The target is a tail protein from a viral metagenome.

Target sequence: MRAQITHRMEKVGPETVAILDDVTSGTFTFRKSGWLRAIEWESSNYASAATFTIAIADADGFTLYTSGALAHDSSGYIADVNRIIVDEEHTVTVTTGDPGVGGASINVTLLMER

Starting antibody Fv, numbered sequentially along each chain: VH: EVQLQESGPSLVKPSQTLSLTCSVTGDRFSDIALSWIRKFPGNKLEYMGYITYSGEAYYHPSLKSRISITRDTSKNQHYLQLSSVTTEDTATYYCANTAGDYWGEGTLVTVSA VL: DIVLTQSPATLSVTPGDSVSLSCRASQSVKNKLHWYQQKSHESPRLLIKYATELQSGIPSRFSGSGSGTDFTLSINSVETEDFGMYFCQQTKSKQLTFGGGTKLEIK

Predicted structure:
Amino acid sequence: MRAQITHRMEKVGPETVAILDDVTSGTFTFRKSGWLRAIEWESSNYASAATFTIAIADADGFTLYTSGALAHDSSGYIADVNRIIVDEEHTVTVTTGDPGVGGASINVTLLMER
Amino acid sequence: EVQLQESGPSLVKPSQTLSLTCSVTGDRFSDIALSWIRKFPGNKLEYMGYITYSGEAYYHPSLKSRISITRDTSKNQHYLQLSSVTTEDTATYYCANTAGDYWGEGTLVTVSA
Amino acid sequence: DIVLTQSPATLSVTPGDSVSLSCRASQSVKNKLHWYQQKSHESPRLLIKYATELQSGIPSRFSGSGSGTDFTLSINSVETEDFGMYFCQQTKSKQLTFGGGTKLEIK
Repeated sequence: MRAQITHRMEKVGPETVAILDDVTSGTFTFRKSGWLRAIEWESSNYASAATFTIAIADADGFTLYTSGALAHDSSGYIADVNRIIVDEEHTVTVTTGDPGVGGASINVTLLMER
Repeated sequence: EVQLQESGPSLVKPSQTLSLTCSVTGDRFSDIALSWIRKFPGNKLEYMGYITYSGEAYYHPSLKSRISITRDTSKNQHYLQLSSVTTEDTATYYCANTAGDYWGEGTLVTVSA
Repeated sequence: DIVLTQSPATLSVTPGDSVSLSCRASQSVKNKLHWYQQKSHESPRLLIKYATELQSGIPSRFSGSGSGTDFTLSINSVETEDFGMYFCQQTKSKQLTFGGGTKLEIK
């Protein structure tokens, strides 16, 4: 008997990361193996001028991916991330610095190929 | 582009509750962190309070006993209620995002018998 | 409660003059000090955020300086559209406050 192999894109999220005034980052975790191909993101208009980053680390804290600077009050699609994600807990960290009055809200969706 | 518009009565009697609505349009993000500010006769500004993206409200201490800032995210509206008004509450009322880069046009509210 | 004291209360100038407006805080606000302009019959407009950061769309003749308790808004070569009220605002505490304002008027 032969197992059928298929390739498909799956989403992790969207996950909303809330970052309060006087806090510099927020996180969520996921556990799904495969290829991370892309990241969708959307940011609220937070008060500070700081850009933000999205980073992904494995269970040992090793950073697999860090975005460049992303603009707040915007949305985007990061193509060609192309990182291998093994079957363990991973942490996504969104870092804004202090977002200022009202805080920040960042939605993150990971696009995985299995 | 985000647009903010205040609405509500222009005349309120003393001891009544002032109720204003801020309608938000053009925002890609359904929630907005929003502030209420008023300008008194004599060109003095008072920051009344704000509501965060997570829904937590913070108020100026002098108003804390009679102010309420709430929102309805399904209607993209924010609300200001100020109870037990007096003539000292006569002002132009503004809504603005907490970043301070989008402001409504303001609405003059007169408190008079 | 952080009190912001602006000076002078009124500044009369002719177009082309360069001016400086002062804002002093009763305690340190670090860099969490912002500047607004309000012209007659208009809503406030953010000019400078975080003491020195020029807001997008604001002419480069505006600049901010200072930290802690002493802050300055500078206008290099005032233009006729610059007349109006100028307010500083602090966001260091959750009880946000504005200064009393400086009126910039034509001499």

All structures and binding effects described here are computed predictions, not measurements.

## Design 1: heavy-chain Y53F and N97F

What happens when heavy-chain Y53F in CDR-H2 and N97F in CDR-H3 bring in phenylalanines?

Prediction: Affinity is far lower than for the starting design, which remains the running best. Heavy-chain Y53 lies against target S44 and G103 to S105 and hydrogen-bonds to the backbones of N45 and G102, while heavy-chain N97 only grazes target N45. The mutant cannot be placed reliably, and neither mutation can be blamed alone.

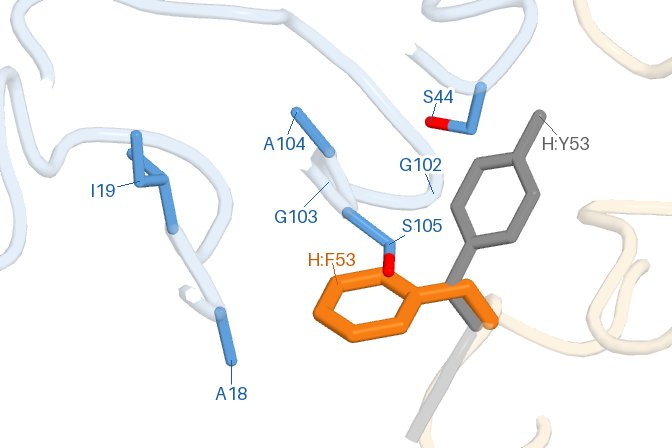
Heavy-chain Y53F near target S44 and G102 to S105, with the old side chain gray, the new one orange and target residues blue. Throughout, dashed lines are the polar contacts of just the one model drawn; the text goes by what most predictions agree on, which may be fewer bonds.

## Design 2: heavy-chain Y50K

How does heavy-chain Y50K, which trades a CDR-H2 ring for a positive charge, affect binding?

Prediction: Affinity falls far below the running best, and no trustworthy complex emerges. The tyrosine rests on target V101 and G102. A flexible, charged lysine is probably a poor partner for that uncharged stretch of loop.

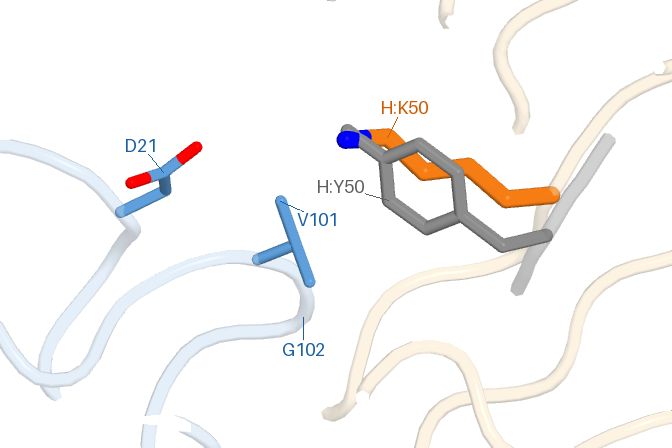
Heavy-chain Y50K with target D21, V101 and G102.

## Design 3: light-chain T91S

Does a methyl group matter when light-chain T91S removes it from CDR-L3?

Prediction: Affinity is higher, and this design becomes the running best. Threonine sits against target V101, whereas serine only brushes it, and heavy-chain F29 loses contact with target S105 and N107. These thinner contacts do not explain the gain.

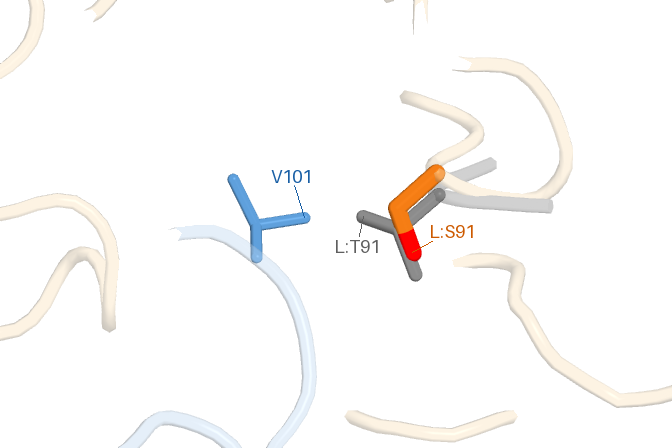
Light-chain T91S beside target V101.

## Design 4: light-chain L96R

What follows when light-chain L96R puts arginine into CDR-L3?

Prediction: The design has far lower affinity than the running best. Leucine makes a hydrophobic contact with target V101. The mutant has no dependable placement, but a likely difficulty is fitting a long, charged side chain beside a valine that offers it no polar partner.

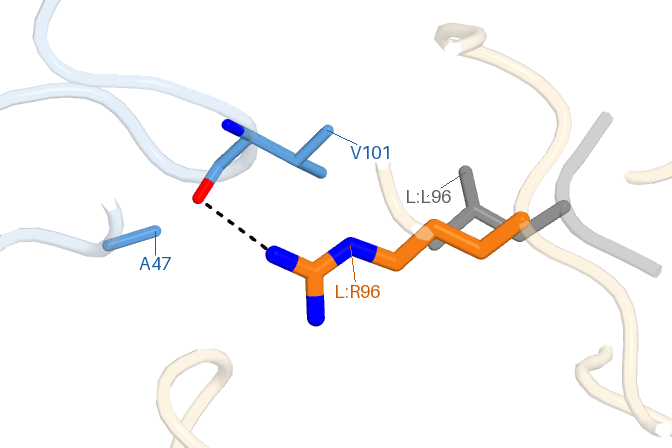
Light-chain L96R with target A47 and V101.

## Design 5: heavy-chain T98V

Heavy-chain T98V swaps a hydroxyl for a methyl in CDR-H3, keeping nearly the same shape. What does that do?

Prediction: Affinity is far lower than for the running best, and the binding geometry becomes uncertain. Threonine fits against target V101 and G102 and hydrogen-bonds to the V101 backbone. Because valine preserves the bulk, the result suggests that the hydroxyl matters.

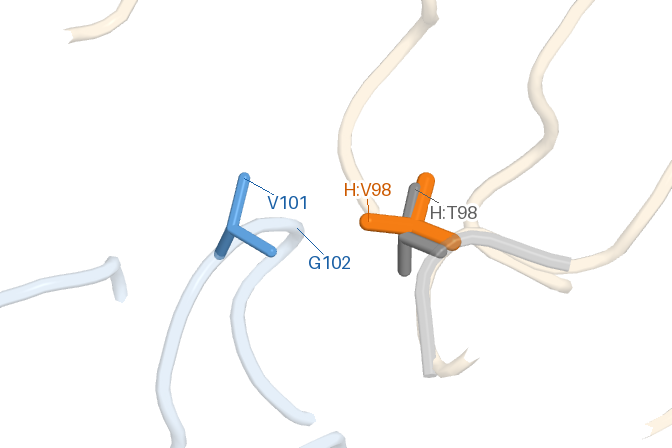
Heavy-chain T98V beside target V101 and G102.

## Design 6: heavy-chain T52D

How does a negative charge in CDR-H2 fare, introduced by heavy-chain T52D?

Prediction: Affinity comes out higher, so the mutation joins light-chain T91S in the running best. Aspartate contacts target G102 just as threonine does. Elsewhere, heavy-chain F29 regains target S105 and N107, and heavy-chain S54 reaches target L20. The benefit may come from how neighbouring residues settle, since the aspartate makes no salt bridge to the target.

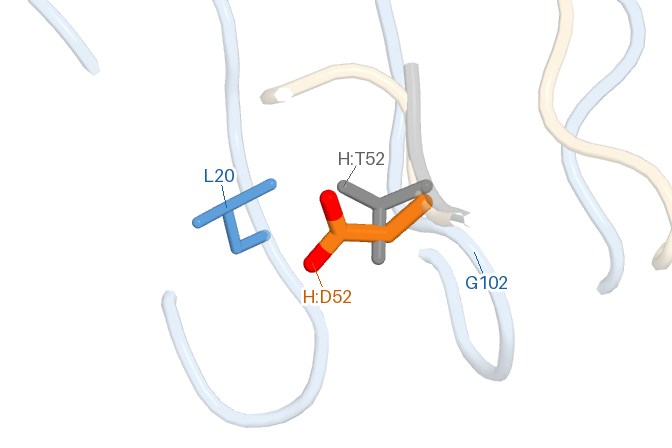
Heavy-chain T52D with target L20 and G102.

## Design 7: heavy-chain F29H and light-chain S91L

What comes of pairing heavy-chain F29H in CDR-H1 with light-chain S91L in CDR-L3?

Prediction: The pair gives far lower affinity than the running best, with no reliable complex. The phenylalanine spans target E42 to S44, S105 and N107, while the serine skims target V101. The more polar histidine may cover that surface poorly, or leucine may crowd the valine, but the effects cannot be separated.

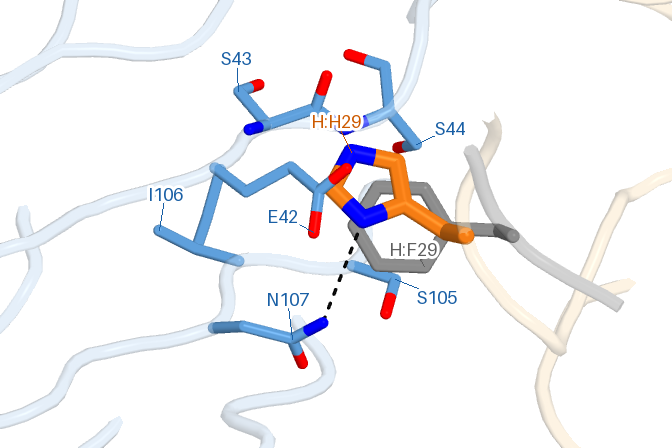
Heavy-chain F29H with target E42 to S44 and S105 to N107.

## Design 8: heavy-chain A33P and D52T

Where does affinity go with heavy-chain A33P in CDR-H1 and the reversion D52T in CDR-H2?

Prediction: It is far lower than for the running best. Both the alanine and the aspartate touch target G102, and their replacements cannot be located with confidence. The reversion undoes an earlier gain, and proline may also distort CDR-H1, though its share is unknown.

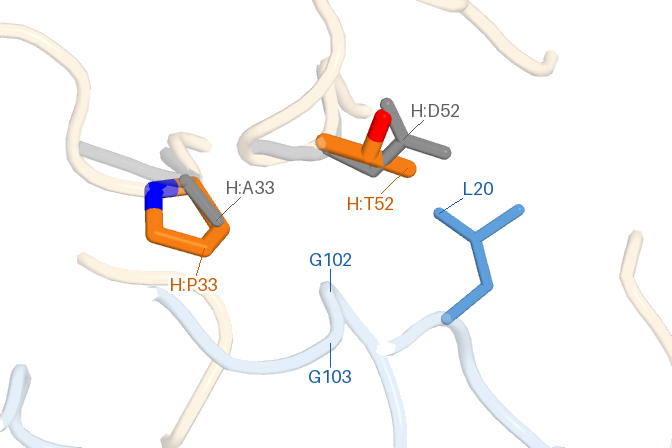
Heavy-chain A33P and D52T with target L20, G102 and G103.

## Design 9: light-chain E53T and L96P

What is the effect of light-chain E53T in CDR-L2 together with L96P in CDR-L3?

Prediction: Affinity is higher, and both mutations enter the running best. The glutamate grazes target A49, while its replacement has no lasting contact. Proline touches target V101 more lightly than leucine does. Meanwhile, light-chain S91 closes onto target V101, and heavy-chain R28 gains a hydrogen bond to the target D73 backbone. A small readjustment of the interface may be responsible, but neither mutation can take sole credit.

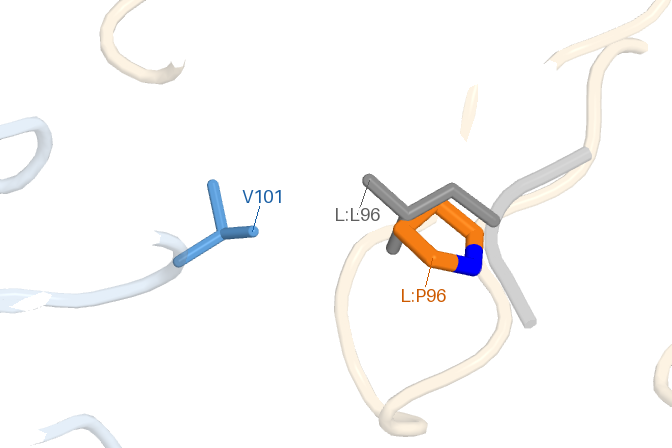
Light-chain L96P beside target V101.

## Design 10: heavy-chain Y50D

What does a short, acidic side chain do in CDR-H2, in heavy-chain Y50D?

Prediction: Affinity is lower than for the running best. Tyrosine covers target V101 and G102, but aspartate scarcely reaches V101. Heavy-chain R28 loses its packing against target E42 and S74, and heavy-chain S54 leaves target L20, although light-chain K94 gains a hydrogen bond to the target D21 backbone. With both lysine and aspartate disfavored, this position appears to prefer a broad, uncharged surface.

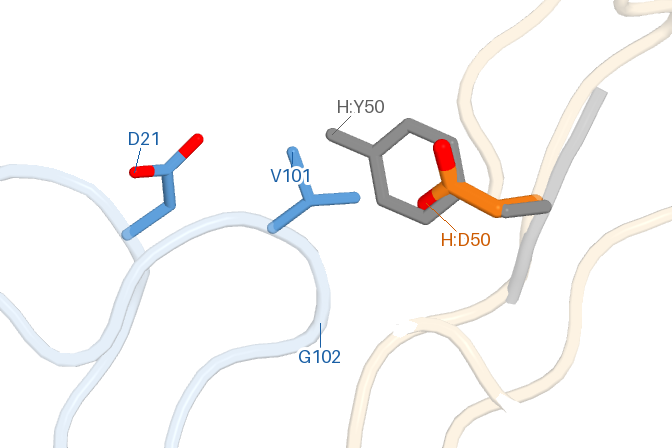
Heavy-chain Y50D with target D21, V101 and G102.

## Design 11: heavy-chain T98F and light-chain K94H

How does the antibody respond to new rings from heavy-chain T98F in CDR-H3 and light-chain K94H in CDR-L3?

Prediction: Its affinity drops far below the running best, and its position on the target is unresolved. The threonine hydrogen-bonds to the target V101 backbone, and the lysine forms salt bridges with target D21 and D22. Phenylalanine lacks a hydroxyl and histidine is mostly neutral, so either mutation could contribute.

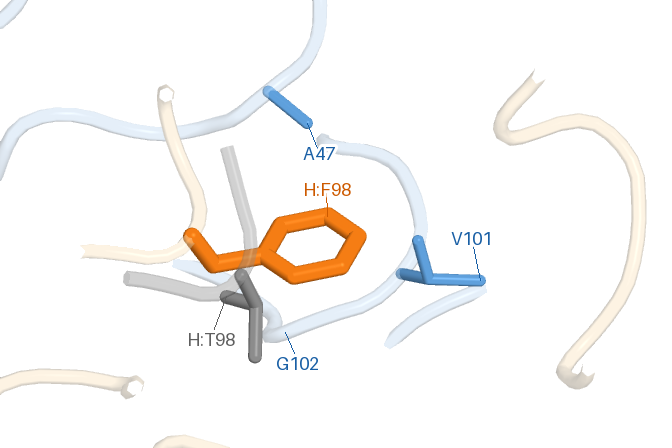
Heavy-chain T98F with target A47, V101 and G102.

## Design 12: heavy-chain D52P and Y53R

What if adjacent CDR-H2 residues change together, through heavy-chain D52P and Y53R?

Prediction: Affinity is far lower than for the running best. Proline retains the aspartate's contact with target G102. Arginine keeps the backbone hydrogen bond to target G102 and the contact with A104, and it hydrogen-bonds to S44 and the N45 backbone. However, it gives up the tyrosine's packing against target S44, G103 and S105.

Heavy-chain Y50 also loses target G102 and heavy-chain S54 loses target L20, while heavy-chain D31 gains a hydrogen bond to target S105. For this pair, added hydrogen bonds seem not to repay the loss of close fit.

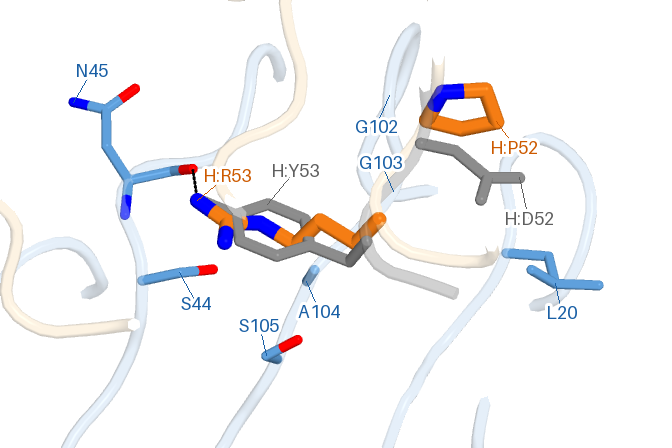
Heavy-chain D52P and Y53R with target L20, S44, N45 and G102 to S105.

## Design 13: heavy-chain R28N

Heavy-chain R28N makes a CDR-H1 side chain shorter and neutral. Which way does affinity move?

Prediction: It moves lower, leaving the running best in place. Arginine lies along target E42 and S74 and engages D73 through a salt bridge and a hydrogen bond to its backbone. Asparagine only brushes target E42, probably lacking the reach and charge for D73. A new contact between heavy-chain Y53 and target G102 does not compensate.

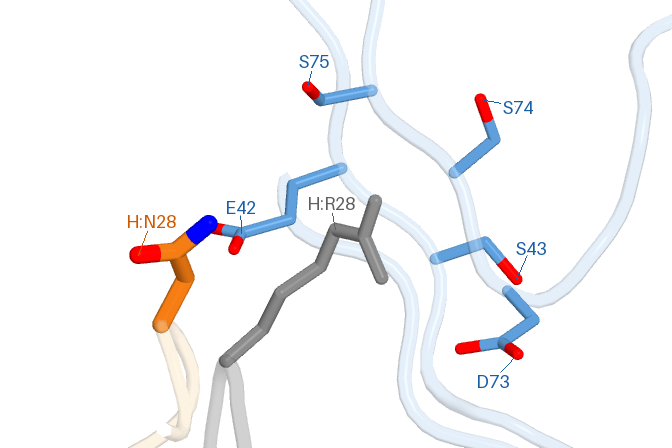
Heavy-chain R28N with target E42, S43 and D73 to S75.

## Design 14: heavy-chain T98D

What results when heavy-chain T98D places a carboxylate in CDR-H3?

Prediction: Affinity is far lower than for the running best. The antibody shifts, and the threonine's hold on target V101 and G102 gives way to a faint aspartate contact with target T63. Heavy-chain Y50 loses target G102, and light-chain K94 loses its salt bridge to target D22. Like valine and phenylalanine, charged aspartate cannot donate a side-chain hydrogen bond, which may be what this position requires.

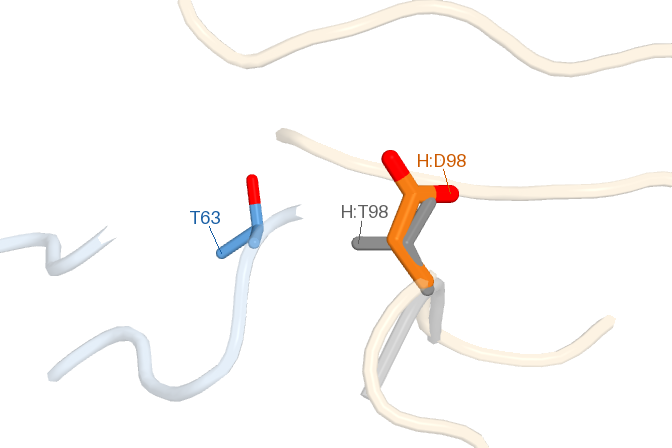
Heavy-chain T98D near target T63, with the old binder laid onto the new pose.

## Design 15: heavy-chain Y102F

Does it matter if heavy-chain Y102F takes the hydroxyl off a CDR-H3 ring?

Prediction: Affinity is essentially unchanged, and the running best keeps its tyrosine. Either ring makes only glancing contact with target N45, so this hydroxyl seems to contribute little.

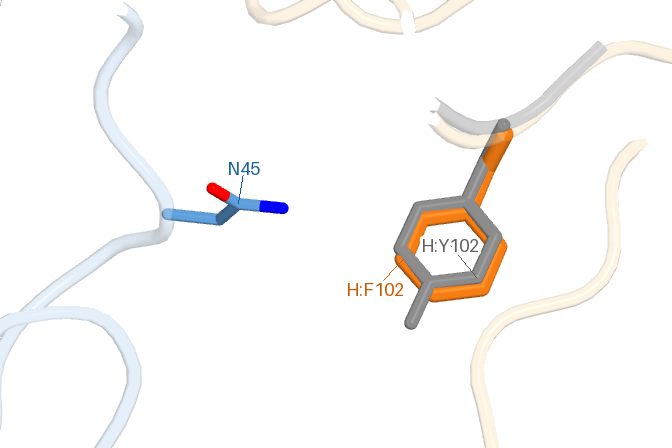
Heavy-chain Y102F beside target N45.

## Design 16: light-chain K49F

What about a framework mutation, light-chain K49F?

Prediction: The mutant has far lower affinity than the running best. Lysine hydrogen-bonds to the backbone of target A47, which a phenylalanine side chain cannot do. The antibody adopts a different pose, with the ring against target I84. The lysine therefore may help set the orientation, even though it lies outside the CDRs.

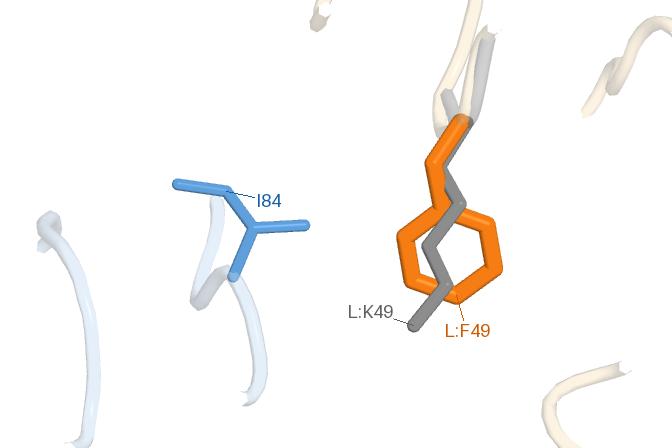
Light-chain K49F near target I84, with the old binder laid onto the new pose.

## Design 17: light-chain K30S and S91T

How does light-chain K30S in CDR-L1 combine with the reversion S91T in CDR-L3?

Prediction: Together they give higher affinity, and both pass into the running best. Neither side chain at light-chain position 30 holds a steady target contact, and both serine and threonine at position 91 rest against target V101. Light-chain K32 gains a salt bridge to target D21, which may explain the improvement. Neither mutation is tested alone in this background, so the result does not show that threonine now beats serine.

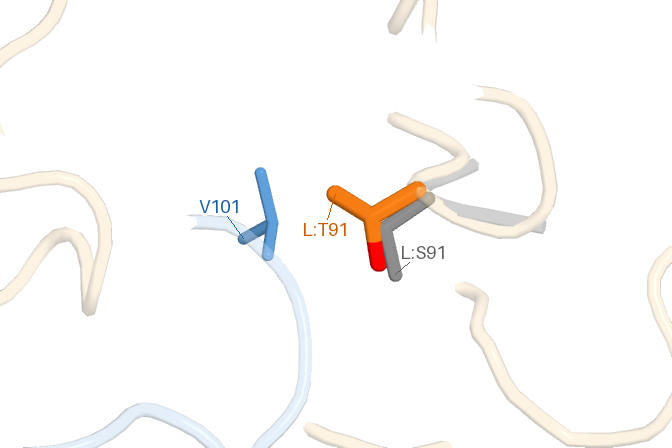
Light-chain S91T beside target V101.

## What the predictions favor

Design 17 is the overall best, with far higher predicted affinity than the start and a confidently modelled interface. It carries heavy-chain T52D and light-chain K30S, E53T and L96P.

Final sequence: VH: EVQLQESGPSLVKPSQTLSLTCSVTGDRFSDIALSWIRKFPGNKLEYMGYIDYSGEAYYHPSLKSRISITRDTSKNQHYLQLSSVTTEDTATYYCANTAGDYWGEGTLVTVSA VL: DIVLTQSPATLSVTPGDSVSLSCRASQSVSNKLHWYQQKSHESPRLLIKYATTLQSGIPSRFSGSGSGTDFTLSINSVETEDFGMYFCQQTKSKQPTFGGGTKLEIK

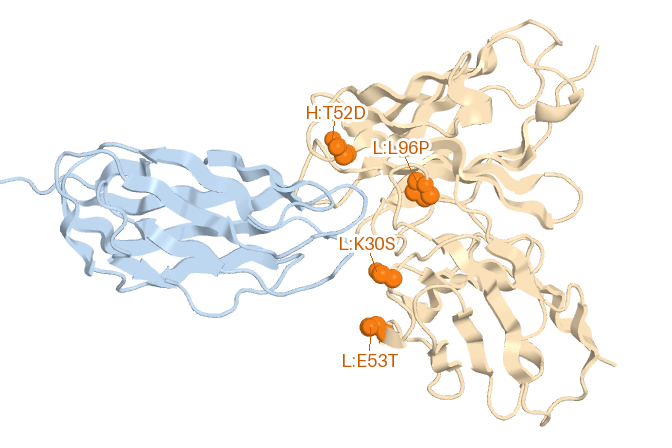
The whole final complex, with the target pale blue, the binder pale orange and side chains that differ from the start as orange spheres.

The predictions favor a binder that fits closely around target V101 and G102. That means a small hydrogen-bond donor at heavy-chain T98, an uncharged ring at heavy-chain Y50, and compact side chains at heavy-chain positions 33 and 52 and light-chain positions 91 and 96. At heavy-chain position 52, aspartate is preferred to threonine. Alongside this loop, the aromatic rings of heavy-chain F29 and Y53 cover the target strands around S44 and S105, though the evidence against replacing them comes only from paired mutations.

Around that centre, the favored design offers long, positive side chains to the target's acids: heavy-chain R28 to target D73, light-chain K32 to target D21, D22 and D98, and light-chain K94 to target D21 and D22. Light-chain K49 supplies a hydrogen bond to the target A47 backbone.

The predictions argue against charge at heavy-chain positions 50 and 98, arginine at light-chain position 96, losing the hydroxyl of heavy-chain T98, and giving up the polar contacts of heavy-chain R28 or light-chain K49.